# A minibinder against a Synergistales methyltransferase

The target was a methyltransferase from Synergistales, possibly a single domain of the full protein. Its binding site combined an exposed strand, a neighboring helix and loops bearing polar and charged side chains.

Target sequence: MKDVRPTTSIVIEAIFNILGPLSNVAFLDLFAGTGRVALEAWSRGARPVVAVELLRRRCEAVKRAGVKPEEGLVLLFMDVRRAIRWLDKRGYSFNVIFADPPYDSSWATETLELLTSKRGLVRPGGVIMLERSSREIVNGIPKCLQLVDERRYGDTVLSTFRFAEGD

Starting binder, a 78-residue miniprotein: MKEITFKEFIESLERRIEENPDDEELREDLELIIEMLRRVRKAMKNGDKVKAVLEDGVEVITLRKGEGDDSVIIGVFN

Predicted starting complex, target first:
Amino acid sequence: MKDVRPTTSIVIEAIFNILGPLSNVAFLDLFAGTGRVALEAWSRGARPVVAVELLRRRCEAVKRAGVKPEEGLVLLFMDVRRAIRWLDKRGYSFNVIFADPPYDSSWATETLELLTSKRGLVRPGGVIMLERSSREIVNGIPKCLQLVDERRYGDTVLSTFRFAEGD
Amino acid sequence: MKEITFKEFIESLERRIEENPDDEELREDLELIIEMLRRVRKAMKNGDKVKAVLEDGVEVITLRKGEGDDSVIIGVFN
């Protein structure tokens, strides 16, 4: 059983209890898997909802996809780095970003850096929620993010960061 | 844009898996896409719009409810 850990119903419920109401909240799910979290956000009224999941076959650059910011659900089957660039170039911004990266602390840190390096991708007052193993330590949190909540559910930790606009 | 039913689209992906039995990466990718689209179908309500962007310029897939509870229409652009 290789590094596959499906999010349990308890953890999914906890995510949305922590996040609160989602009507008209722009929601990004960066390691969406089969989309359980993204689809729950969508069912709760989040819009737009964007779900990103890497395919094993590497795709080349998505140069000409004619998708524009819309109210609705968008599925991006591409690498997270490419997806973040793609979203930034198209004027997307989000109130809530959820990330459940592979159990590798460097990816968790890199995700936070990528999200905050794009001007405007995280809306003012937005939050980033990171799911990780309780055995992982996340180092090098960007200064524009403040840890505001952390909950443990067995071996799973949900860390919530608030995006603090710099001076 | 070509429109087909959800069932037809899923069957086309399943055929690609069957036609490429030794391509494990293709199978895993298509199974992931199929599972995600089945969840989308289950969650869609009238008026919902869903778009999927696959690989380098190849496909933008739209999903919308057609008539009836089980009717989801797939639009495919190249």

Nothing was tested in the laboratory: all structures and effects on binding were model predictions.

At the start, the binder's second strand paired with the target's L73 to F77 strand. Its second helix ran from target R56, past T34, to W42. Each trial altered the working design, the best one found up to that point.

## The paired strand and the helix beside it

In trial 1, K51->D + A52->V made no real difference to predicted binding. Binder K51 had touched target V67 and formed a salt bridge with E70. Aspartate gave up both but kept the backbone hydrogen bonds to target L73 and L75, while V52 reached target F77 as well as L75. Either the salt bridge mattered little or the added packing offset its loss.

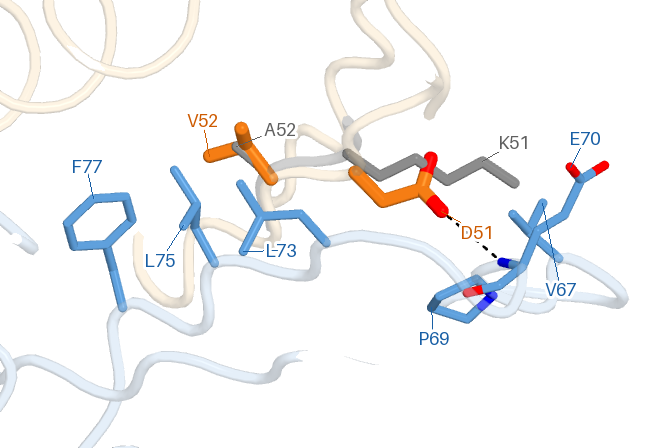
Close-up of K51->D + A52->V near target V67, E70, L73, L75 and F77, with old side chains gray, new ones orange and target residues blue. Dashes in these pictures mark polar contacts in a single prediction; the description keeps to bonds found in a majority of the models.

The modelled affinity conferred by E25->Q + L32->I + D48->N + V60->L in trial 2 roughly equalled that of the working design. Binder Q25 still lay against target R56 and added R57, and N48 stayed on target W42. Binder I32 largely lost the leucine's hold on target T34 and E53, and L60 left target V67. These conservative changes were tolerated as a group, but not kept.

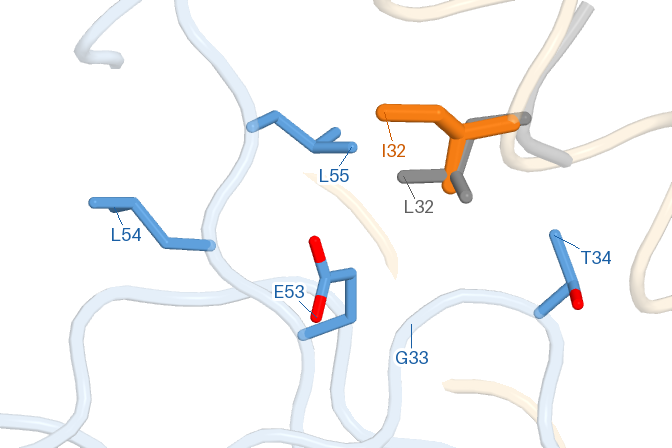
Close-up of L32->I with target G33, T34, E53, L54 and L55.

Trial 3 assessed E25->Y + L37->K + A52->L + E55->D, whose predicted binding was far weaker than the working design's. The complex could not be modelled reliably, so the new contacts were unknown. Binder L37 had only grazed target L75, and binder E55 had been equally marginal at target C59 and F77. A lysine replacing a helix leucine might have unsettled the fold, or L52 might have crowded target L75, but neither was tested alone.

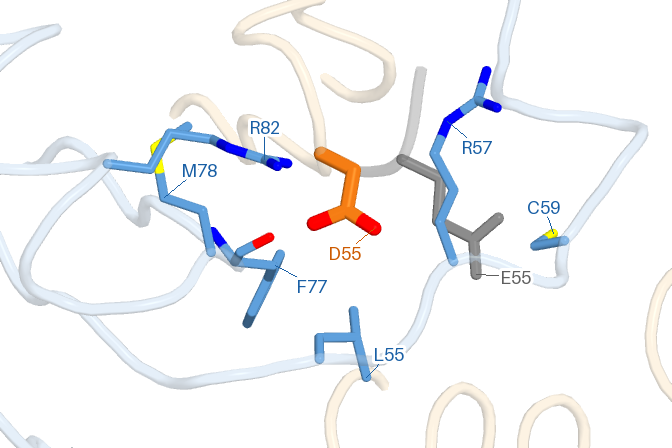
Close-up of E55->D with target L55, R57, C59, F77, M78 and R82.

## The binder's C-terminal segment and the strand contact

For F77->P, the change to the binder in trial 4, computed binding was higher, and this became the working design. Neither residue at this loop position touched the target consistently, so contacts did not explain the gain. Proline restricts the backbone and may have steadied the binder's tail.

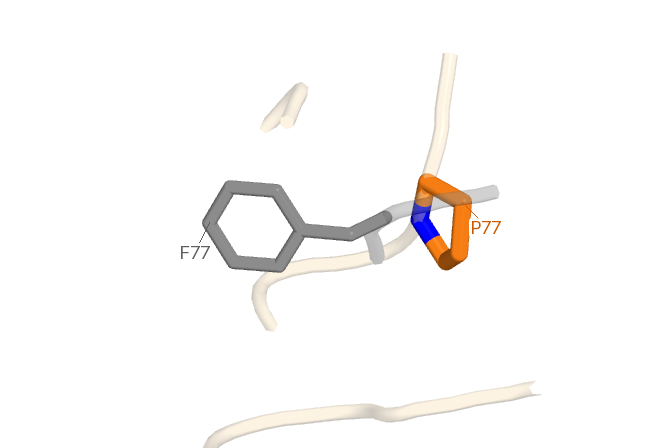
Close-up of binder F77->P, with no target residue near enough to draw.

In trial 5, the predicted effect of D23->G + K49->L + A52->G + L54->D was a sharp reduction in target engagement. The binder lost its D23 salt bridge to target R57, its A52 contact with L75 and its L54 contact with F77. It shifted position, bringing its last strand and tail against the target, while binder A43, D48 and V50 left target W42. Stripping nonpolar side chains from the paired strand, and putting a charge in place of one, plausibly dislodged it.

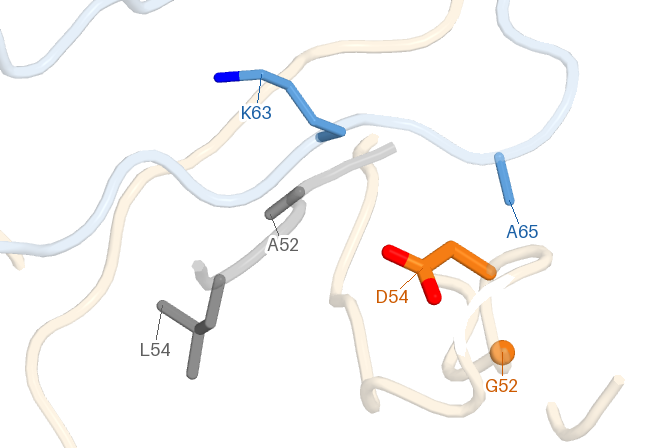
Close-up of L54->D + A52->G near target K63 and A65, with the old binder laid onto the new pose.

Applied in trial 6, I73->T + I74->V yielded a binder predicted to be tighter, and both changes were carried forward. These positions in the binder's fourth strand made no lasting target contact before or after. Elsewhere, binder V50 gained packing against target L75, and K51 against E70. The smaller side chains, still β-branched and suited to a strand, may have let the sheet settle differently.

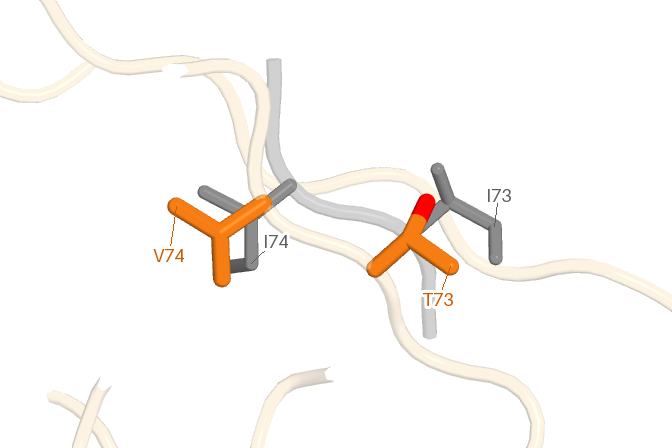
Close-up of binder I73->T + I74->V, with no target residue in range.

In trial 7, G75->Y left predicted binding essentially unchanged. Also in the binder's fourth strand, the tyrosine engaged the target no more than the glycine had. The position apparently had room for a ring, but the change was not adopted.

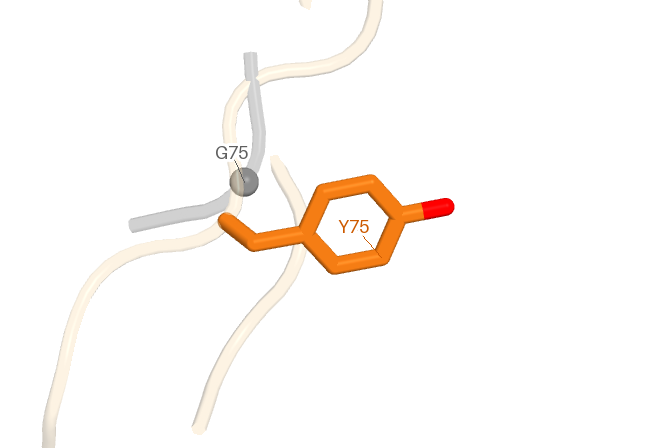
Close-up of binder G75->Y, with no target residue nearby.

## The helix face and the flanks of the sheet

The computed affinity conferred by E35->R + R39->N + K51->R + V58->Y in trial 8 matched the working design's. Binder R35 rested on target T34 as the glutamate had. N39 hydrogen-bonded to the T34 backbone, shedding the arginine's packing and its closeness to the like-charged target R36. Binder R51 formed a salt bridge with target E70, while Y58 gave up target K63 and only brushed C59 and A61. The more complementary charges brought no net gain.

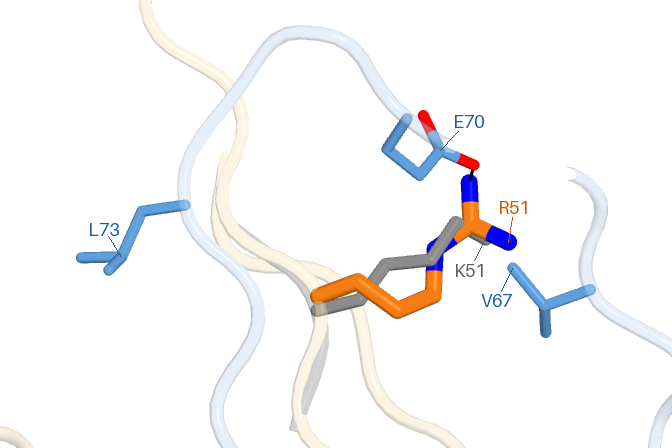
Close-up of K51->R with target V67, E70 and L73.

The variant in trial 9 was M36->P + K51->R, and its modelled binding was much weaker than the working design's. Binder M36 had reached from the helix to target T34, L75 and F77. Proline no longer reached L75, and the binder also lost L32's contact with target E53 and R39's hydrogen bond to T34. R51 again paired with target E70 and had been tolerated in trial 8, so suspicion fell on proline, which lacks the backbone hydrogen-bond donor a helix needs.

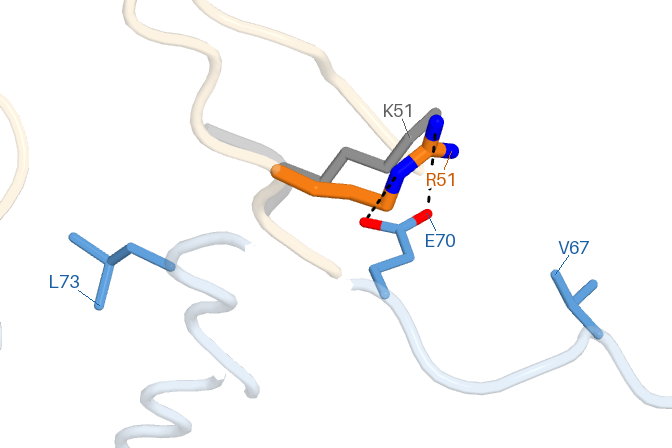
Close-up of K51->R beside target V67, E70 and L73.

For V58->Y alone, in trial 10, predicted binding held steady. This binder loop residue traded contact with target K63 for A61, and binder E55 gained a salt bridge to target R82. Such exposed pairs compete with water, which may explain why it added little.

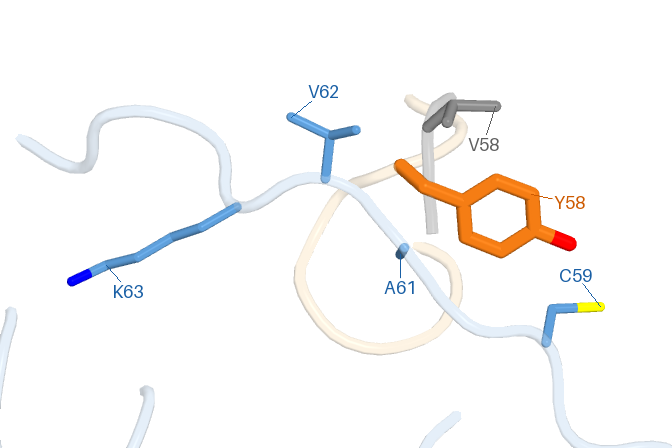
Close-up of V58->Y with target C59, A61, V62 and K63.

In trial 11, the effect of D29->L was reduced target engagement in the model. Binder D29 had packed against target L55 and R56 and hydrogen-bonded to the backbone of R56 and R57. Leucine, similar in shape but nonpolar, kept only the L55 contact. Binder E25 and E28 also stopped packing against R56, and I33 left L55. This single change suggested that the carboxylate anchored that end of the helix to the target loop.

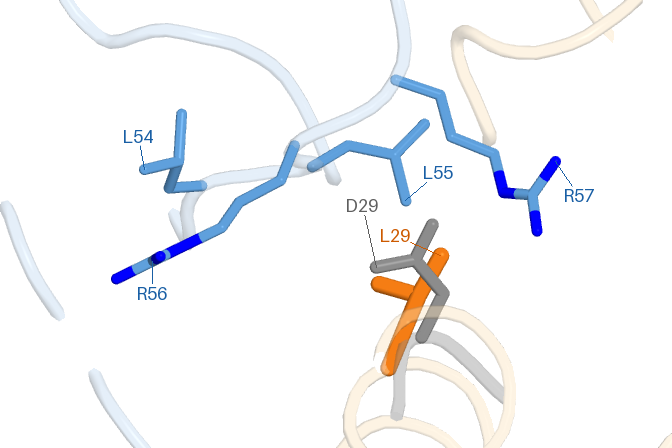
Close-up of D29->L with target L54, L55, R56 and R57.

V60->M, applied in trial 12, yielded a binder predicted to be equivalent to the working design. Valine at this position in the binder's third strand no longer held any target contact, and the longer methionine only skimmed target R64, apparently too little to matter.

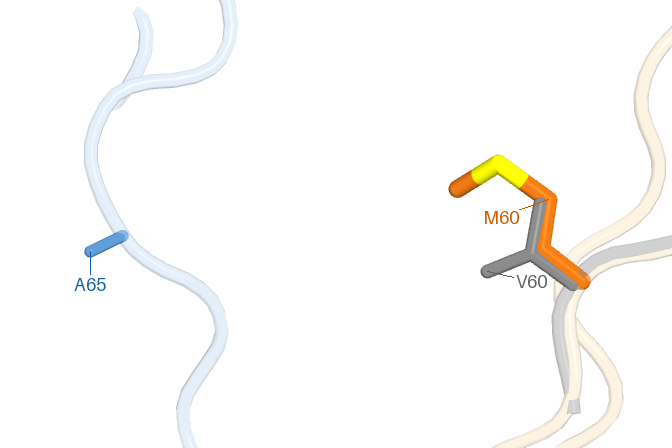
Close-up of V60->M with target A65.

In trial 13, I33->V made predicted binding no different. The binder's valine, though a carbon shorter, met target L55 and F77 just as isoleucine had, so either seemed sufficient for this nonpolar patch. The working design kept I33.

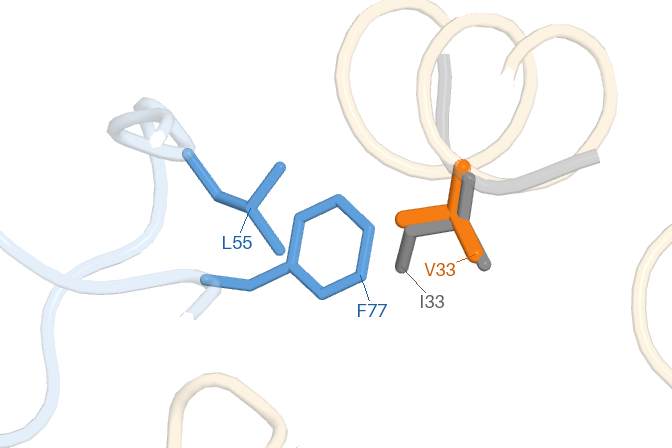
Close-up of I33->V with target L55 and F77.

## From target E53 to W42, and the binder's periphery

The predicted affinity conferred by L32->R + R39->N + A43->Y + G75->Y in trial 14 exceeded that of the working design, and all four changes were adopted. Binder L32 had merely packed against target T34 and E53, whereas arginine formed a salt bridge with E53 and a hydrogen bond to the L54 backbone. Binder Y43 spread over target L39, W42 and S43, where alanine had met only W42. N39 again bonded to the target's T34 backbone, and Y75 remained out of contact. Those last two had appeared in neutral trials, making R32 and Y43 the likelier contributors, though neither was isolated.

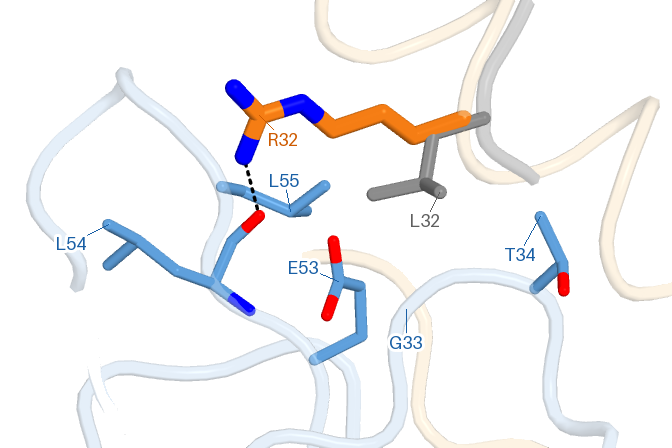
Close-up of L32->R with target G33, T34, E53, L54 and L55.

Trial 15 examined E35->Q + M36->Q + Y43->W + M44->F, whose computed binding fell far below the working design's. No dependable model of the complex emerged. Binder E35 had rested on target T34, M36 on T34, G35, L75 and F77, and both Y43 and M44 on W42. A polar glutamine at position 36 may have suited its largely nonpolar pocket poorly, or the larger rings may have crowded W42.

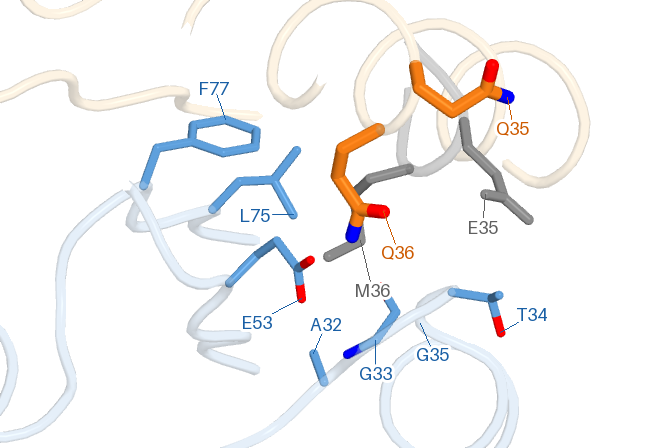
Close-up of M36->Q + E35->Q with target T34, G35, L75 and F77.

For S71->K, in trial 16, modelled binding stayed level. Neither serine nor lysine in this binder loop engaged the target, and the added charge presumably remained in solvent.

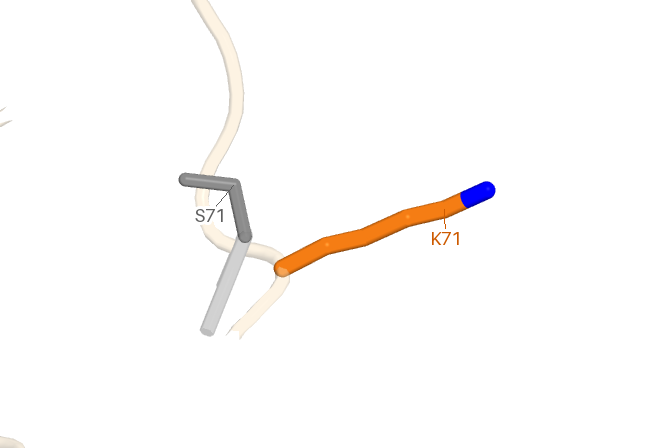
Close-up of binder S71->K, with no target residue close enough to show.

In trial 17, the predicted effect of K7->N + V58->Y was greatly reduced target engagement. The binder shifted on the target, yet neither position made a persistent contact before or after, leaving the loss unexplained by contacts. Y58 had been tolerated in earlier designs, so asparagine, a poor helix former, may have disturbed the binder's first helix. A different effect of Y58 in this newer background remained possible.

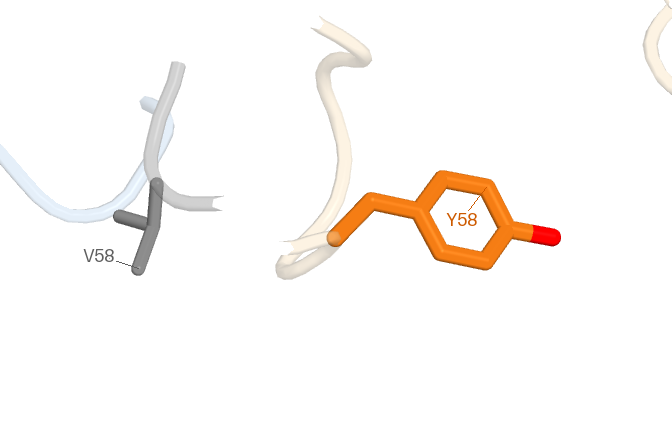
Close-up of V58->Y, with the old binder laid onto the new pose and no target residue in range.

Applied in trial 18, I4->V + Y43->L + K51->A + V53->I yielded a binder predicted to be looser. Binder L43 kept target L39 and W42 but lost S43. The strand's backbone hydrogen bonds survived, with binder A51 touching target P69 and I53 exchanging target M78 for W86. Binder position 4 stayed out of contact. Losing the tyrosine's broad face was one plausible cause among the four changes.

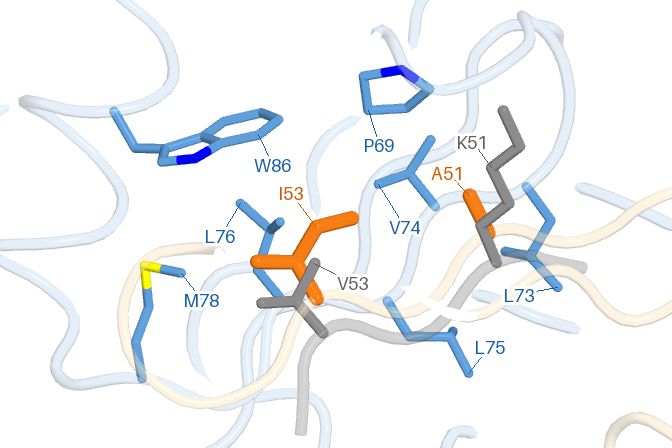
Close-up of V53->I + K51->A with target P69, L73, L75, L76, M78 and W86.

## The complete interface

The best design was that of trial 14, carrying L32->R + R39->N + A43->Y + I73->T + I74->V + G75->Y + F77->P. It was predicted to bind far better than the starting design, with a confidently modelled interface.

Final sequence: MKEITFKEFIESLERRIEENPDDEELREDLERIIEMLRNVRKYMKNGDKVKAVLEDGVEVITLRKGEGDDSVTVYVPN

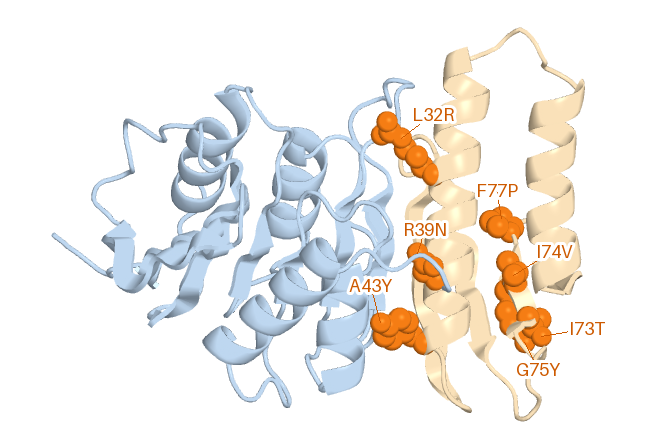
The whole final complex, with the target pale blue, the binder pale orange and side chains that differ from the start as orange spheres.

The predictions favored a binder that extended the target's sheet through backbone hydrogen bonds from positions 51 and 53 to target L73, L75 and F77. The side chain at 51 could vary. Nonpolar binder residues V50, A52, V53 and L54 covered that strand, joined from the helix by M36, V40 and isoleucine or valine at 33.

Along the binder helix, the favored design placed aspartate at 29 against the target's R56 and R57 backbone, with D23, E25 and E28 pairing with those arginines. It also combined arginine at 32 for target E53, asparagine at 39 for the T34 backbone, and tyrosine at 43 over L39, W42 and S43.

The predictions argued against leucine at binder position 29 and, less directly, against proline or glutamine at 36 and against stripping the paired strand of nonpolar side chains. Extra salt bridges at the rim offered little. Positions away from the target still deserved care, since predicted gains came from the binder's last strand and tail, which did not touch it.